The binder covers a patch of largely hydrophobic strands, edged by charged residues and a short N-terminal helix, on a cupin from Reichenbachiella. All structures and binding effects here are computed; none is measured.

Target: MKTAINQAIWTELLESDKPVVKVIEKSENLRILGIGLKQGVILTEHQTPYVTKLVLVEGEVEYEQGETKYLLRKFDELDIPVNIKHQVTSLSNSLFVLIQELSTDK

Starting binder, a 67-residue minibinder: SEERLRELKRAIDEIPDPRLRRLFQTIVRILERNGRSSDRIIDIATNIFVLAAADDPEALRAFAPFL

Predicted starting complex, target first:
Amino acid sequence: MKTAINQAIWTELLESDKPVVKVIEKSENLRILGIGLKQGVILTEHQTPYVTKLVLVEGEVEYEQGETKYLLRKFDELDIPVNIKHQVTSLSNSLFVLIQELSTDK
Amino acid sequence: SEERLRELKRAIDEIPDPRLRRLFQTIVRILERNGRSSDRIIDIATNIFVLAAADDPEALRAFAPFL
């Protein structure tokens, strides 16, 4: 049986007051991170220079960008703008995936 | 190999839940355009799928050959 990194994240988030972060894929042109947030945990404000898609696999989160807030539910996706500060607050035990395209050649 | 990836894409296309189906179609598309090998695409997609589809037995049955 192939062990899913997401299962490990889910187990760890149940006992963590901080974001659980694991690398699913990393190369020079692509990075995929799994993020687990126990209810109430915040992935604190930050920004990224990379084209990023957030894919919510389980749970509910509130995404905040400036004064704008989006409620995301299971299977929702959101394109995170480059170089814009944002944060993610977990409203229920949540797991999401960040898919980051590191290549500038499109 | 490429044949296994085509089988994976067919299994994804047959997922009844349109939101789950579209999610995995998008994931595979992004992996392909960023040069991931067929075996790596299958590995990444199945890793994410297991948690996403835990409560959807019809989707799990469709994906069973890859789990």

Each design changes the template, the best binder so far, which stays in place unless a design outranks it.

## Design 1

Problem: On the binder's third helix, N47 grazes the target's N-terminus and A52 grazes target V57, K74 and F75. What do N47M and A52W do?

Solution: Predicted affinity is lower. M47 reaches target I24 and W52 lies against V55, L56, V57 and F75, but binder R36 loses its hydrogen bonds to S27 and N29. Added bulk may disturb the fit elsewhere.

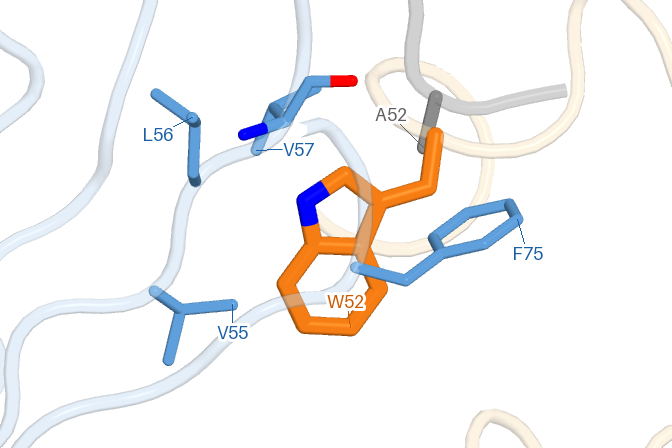
A52W beside target V55, L56, V57 and F75, with the old side chain gray, the new orange and the target's residues blue. The close-ups each come from a single predicted structure, whose polar contacts are dashed; a bond that most other predictions lack is treated as absent in the text.

## Design 2

Problem: On helix 2, R19 and R33 form salt bridges with target D76 and E101, while I30 touches K53, I99 and E101. How do R19M, I30L and R33T fare alongside N47L?

Solution: The design ranks far worse, with no reliable placement on the target. Removing two salt bridges is a plausible cause, though no change is isolated.

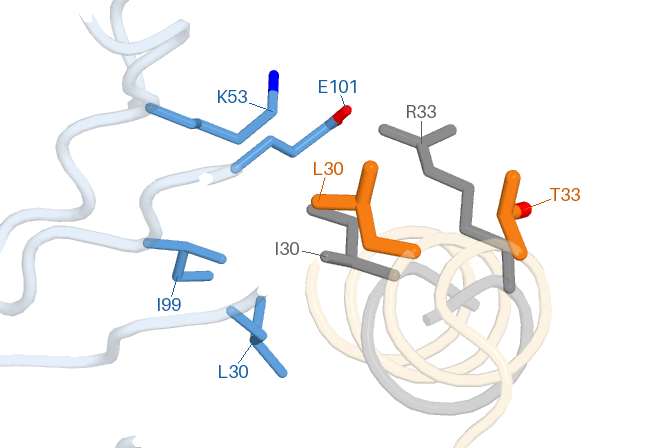
I30L and R33T near target L30, K53, I99 and E101.

## Design 3

Problem: Binder L23, on helix 2, touches target V55 and F75; L51, on helix 3, touches N6, V57 and L95. What follows from L23R and L51G?

Solution: Computed binding goes down, and the binder's position becomes uncertain. Arginine brings charge to a greasy spot and glycine removes a side chain; either could hurt.

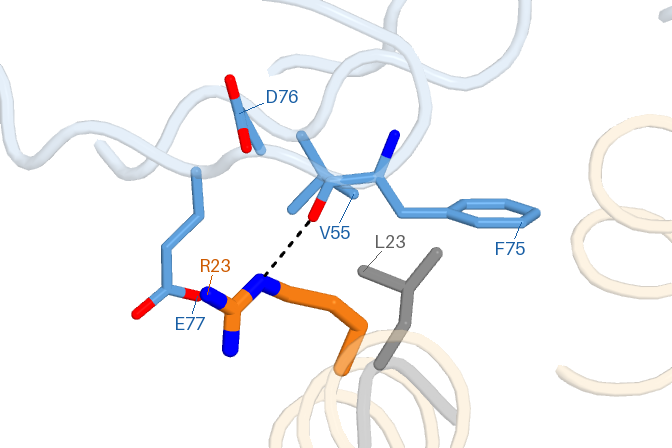
L23R near target V55, F75, D76 and E77.

## Design 4

Problem: Binder L23 rests on target V55 and F75, while N47 hardly reaches the target. What about L23V with N47Y?

Solution: Predicted affinity is higher, and this becomes the template. V23 keeps both partners and adds E77, while Y47 meets target I5 and I24. The ring's hydrophobic contacts may outweigh a few losses elsewhere, but the changes are not tested separately.

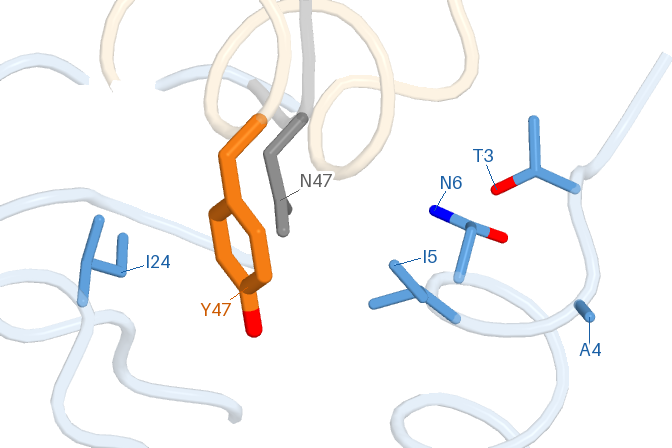
N47Y beside target T3, A4, I5, N6 and I24.

## Design 5

Problem: Binder R33 pairs with target E101, and A52 now sits against V57. What if both become leucine, R33L and A52L?

Solution: Computed binding goes down sharply, leaving no trustworthy arrangement. Leucine cannot make the salt bridge and may crowd V57.

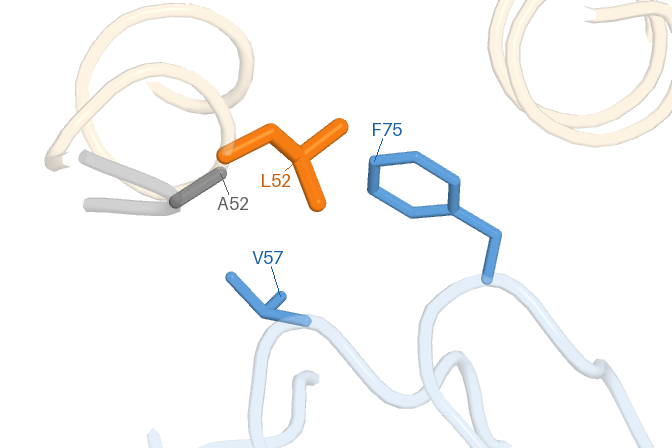
A52L near target V57 and F75.

## Design 6

Problem: Binder A54, in the loop after helix 3, has no lasting target contact. What does A54P do?

Solution: It ranks better and joins the template. P54 only brushes target F75, and binder R19 stops leaning on that ring, so contacts do not explain the gain. Proline may stiffen the loop.

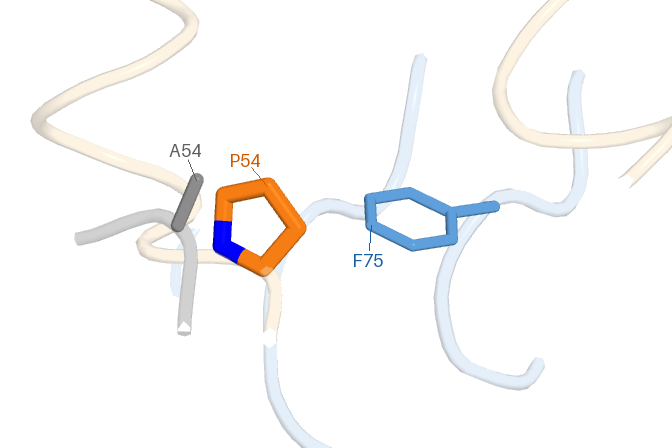
A54P beside target F75.

## Design 7

Problem: Binder L51 now touches target I9 and L95. How does the shorter L51V compare?

Solution: Predicted affinity is lower. V51 keeps both partners and its backbone hydrogen-bonds to N6, but binder Y47 loses target I5 and I48 loses V97. Valine may seat helix 3 less well.

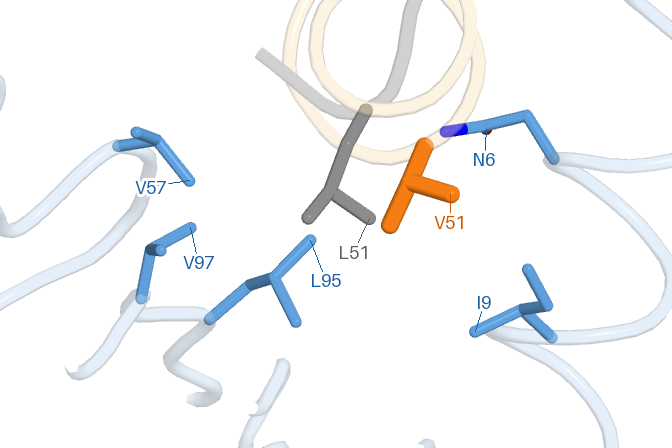
L51V among target N6, I9, V57, L95 and V97.

## Design 8

Problem: Binder R36, in a loop, forms a salt bridge with target E25, hydrogen-bonds to N29 and touches L30. What happens with R36F?

Solution: Computed binding goes down. F36 lies against E25 and L30 without the polar bonds, and neighboring binder N34 and R40 each lose a hydrogen bond. This edge seems to need arginine's charge and hydrogen-bond donors.

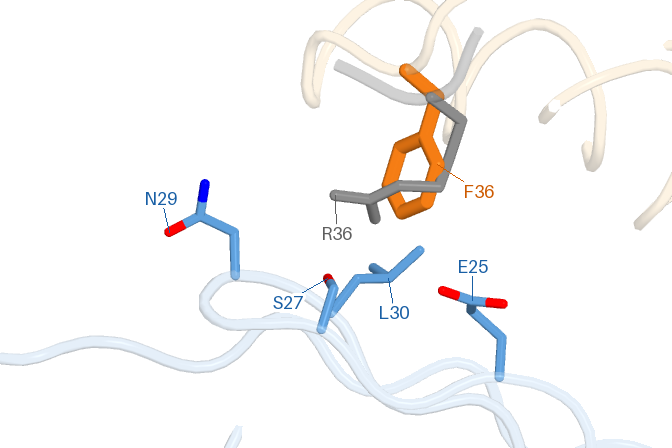
R36F near target E25, S27, N29 and L30.

## Design 9

Problem: Binder R33 pairs with target E101, and I48, on helix 3, touches V97. Where do R33N and I48W lead?

Solution: The design ranks far worse and cannot be placed dependably. Asparagine lacks the charge, and tryptophan may be too large for the space over V97.

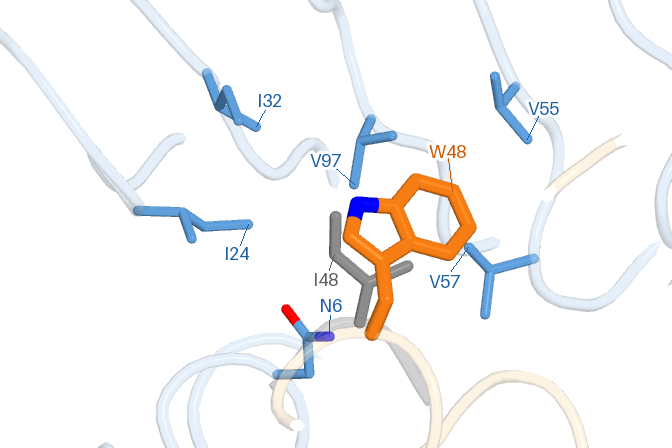
I48W among target N6, I24, I32, V55, V57 and V97.

## Design 10

Problem: Binder V23 touches target V55 and F75; R40, on helix 3, bonds to E25 and the backbone of I24. What do V23H and R40K bring?

Solution: Predicted affinity is much lower. H23 hydrogen-bonds to E77 but leaves F75, while K40 keeps only the salt bridge. The new polar bond apparently cannot repay the lost contacts.

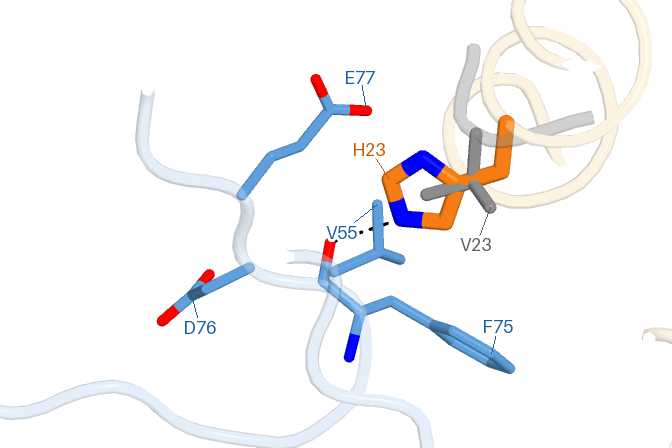
V23H near target V55, F75, D76 and E77.

## Design 11

Problem: Binder I30 spans target K53, I99 and E101. What is the effect of I30T?

Solution: Computed binding goes down. T30 retains only I99, suggesting that the smaller, polar side chain cannot cover the carbon stems of K53 and E101.

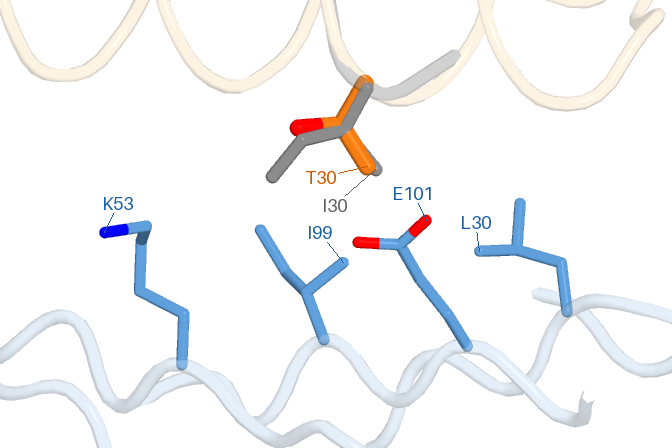
I30T near target L30, K53, I99 and E101.

## Design 12

Problem: Binder L31 skims target L30 and I32, R33 pairs with E101, A52 touches V57 and P54 brushes F75. How do L31I, R33M, A52N and P54I fare together?

Solution: This ranks far worse, with no settled binding mode. Every design replacing R33 has dropped steeply, which implicates its salt bridge, although each carries other changes.

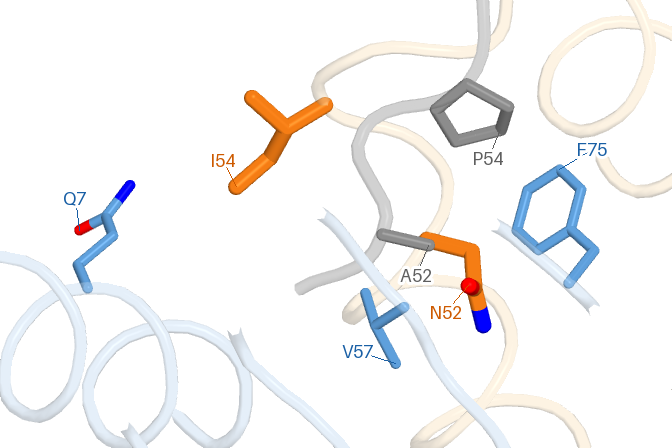
A52N and P54I near target Q7, V57 and F75.

## Design 13

Problem: Binder L51 lies against target I9 and L95. What does a small polar residue do there, in L51S?

Solution: Predicted affinity is far lower. S51 hydrogen-bonds to target N6 but abandons both hydrophobic partners, and binder I48 loses V97. Covering this nonpolar patch probably matters more than the new bond.

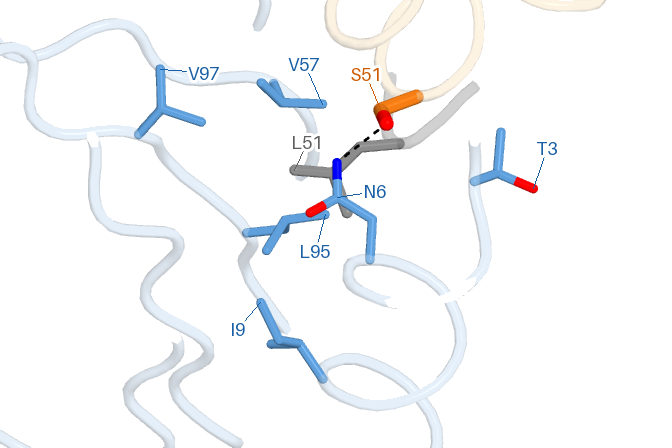
L51S among target T3, N6, I9, V57, L95 and V97.

## Design 14

Problem: Binder I27, on helix 2, grazes target I99, and L51 touches I9 and L95. What comes of I27N with L51M?

Solution: Computed binding goes down steeply, and the placement is unreliable. Asparagine may disrupt hydrophobic packing, or flexible methionine may fit poorly; the pair cannot tell us which.

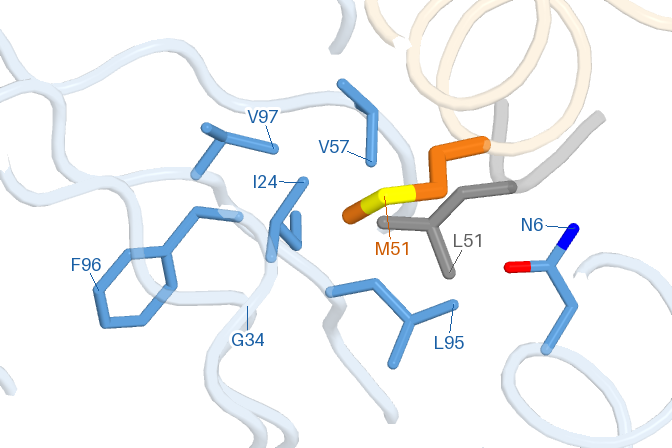
L51M, laid onto the earlier design's pose, near target N6, I24, G34, V57, L95, F96 and V97.

## Design 15

Problem: Binder R10 (helix 1) and S38 (helix 3) make no steady target contact, I48 touches V97, and V50 skims N6. What do R10Q, S38A, I48V and V50L do?

Solution: Predicted affinity is higher, and all four enter the template. Q10 and A38 stay off the interface, and V48 only grazes target I24 and V97. L50 meets T3 and I5, with a backbone hydrogen bond to T3, while binder F49, L51 and A53 gain M1, I5 and N6 respectively. Broader contact with the target's N-terminus is a likely reason, though no single change can be credited.

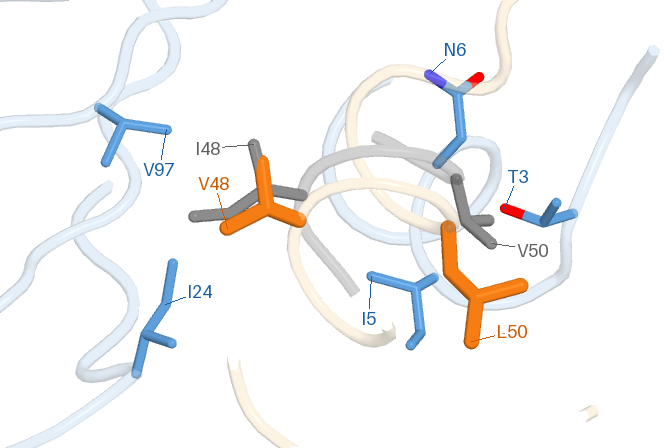
V50L and I48V near target T3, I5, N6, I24 and V97.

## Design 16

Problem: Binder L50 rests on target T3 and I5. How does the aromatic L50F compare?

Solution: It ranks worse. F50 merely brushes N6, and the N-terminal contacts just gained by binder F49, L51 and A53 disappear. The rigid ring probably fits less well than leucine.

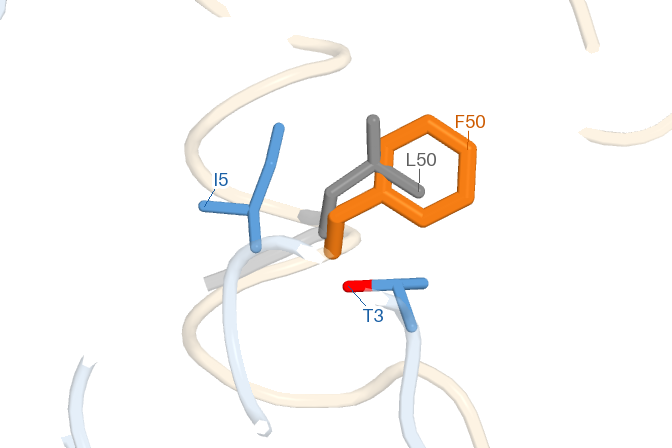
L50F beside target T3 and I5.

## Design 17

Problem: Binder V23 touches target V55 and F75, R36 bonds to E25 and N29, Y47 meets I5 and I24, and L50 meets T3 and I5. What follows from V23L, R36I, Y47D and L50V?

Solution: Predicted affinity is much lower, and the binder shifts. L23 keeps only F75, I36 loses the polar bonds, and V50 just skims Q7. D47 hydrogen-bonds to N6 but leaves I5 and I24. These losses likely add up.

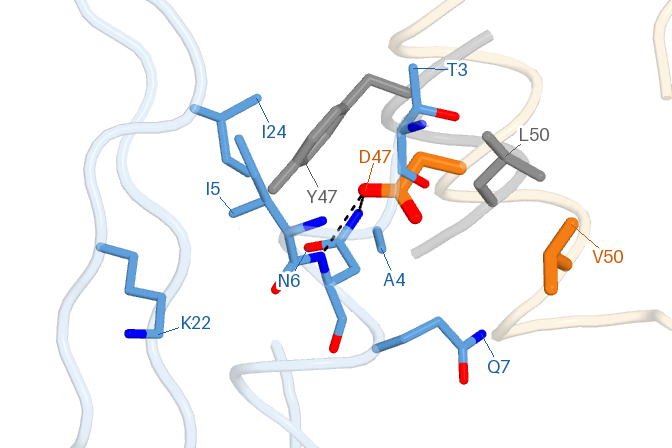
Y47D and L50V near target T3, A4, I5, N6, Q7, K22 and I24.

## Design 18

Problem: Binder R4, on helix 1, has no lasting target contact; L51 now touches I5 and I9, its backbone bonding to N6. What about R4L with L51V?

Solution: Computed binding goes down. L4 stays off the interface, V51 trades target I9 for I24, and binder L50 loses I5. As in design 7, valine may be too short.

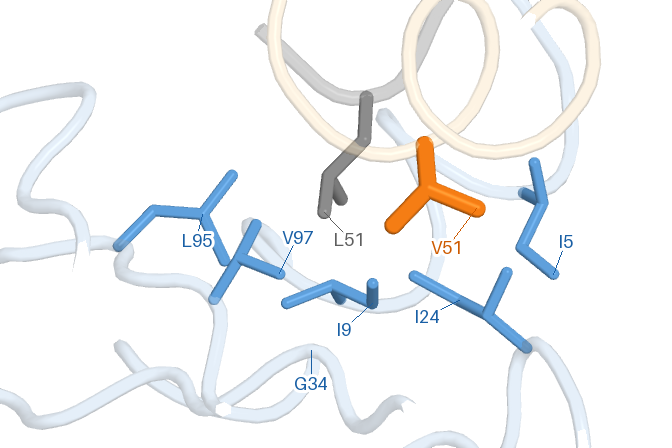
L51V among target I5, I9, I24, G34, L95 and V97.

## What the target wants

Design 15 is the best overall, carrying R10Q, L23V, S38A, N47Y, I48V, V50L and A54P. Its predicted affinity is far higher than the start's, and its interface is modelled with confidence.

Final binder: SEERLRELKQAIDEIPDPRLRRVFQTIVRILERNGRSADRIIDIATYVFLLAAPDDPEALRAFAPFL

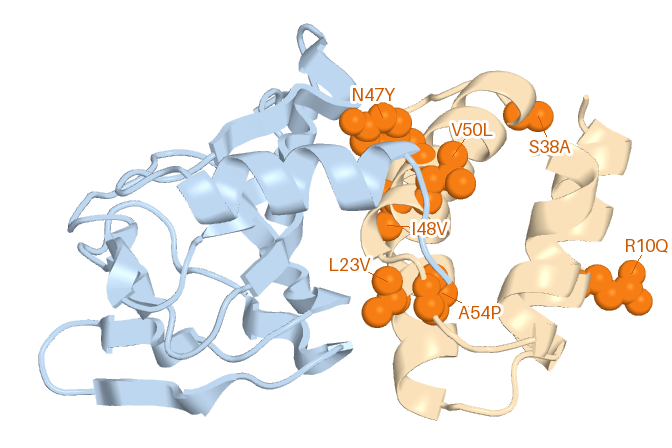
The final complex, target pale blue and binder pale orange, with side chains that differ from the start as orange spheres.

The predictions favor a hydrophobic center with charged edges. On helix 2, binder V23 covers target V55 and F75, and I30 spans K53, I99 and E101. On helix 3, aromatic Y47 and leucines at 50 and 51 hold the target's N-terminal region. Single changes support leucine at both positions, isoleucine at 30, proline at 54 and arginine at 36, facing target E25. Support for arginines at 33 and 40, facing E101 and E25, comes only from combined changes.

The predictions disfavor polar or smaller residues at binder 30 and 51, and phenylalanine at 36 or 50. Less certainly, they argue against polar residues at 23, tryptophan at 48 and anything larger than alanine at 52.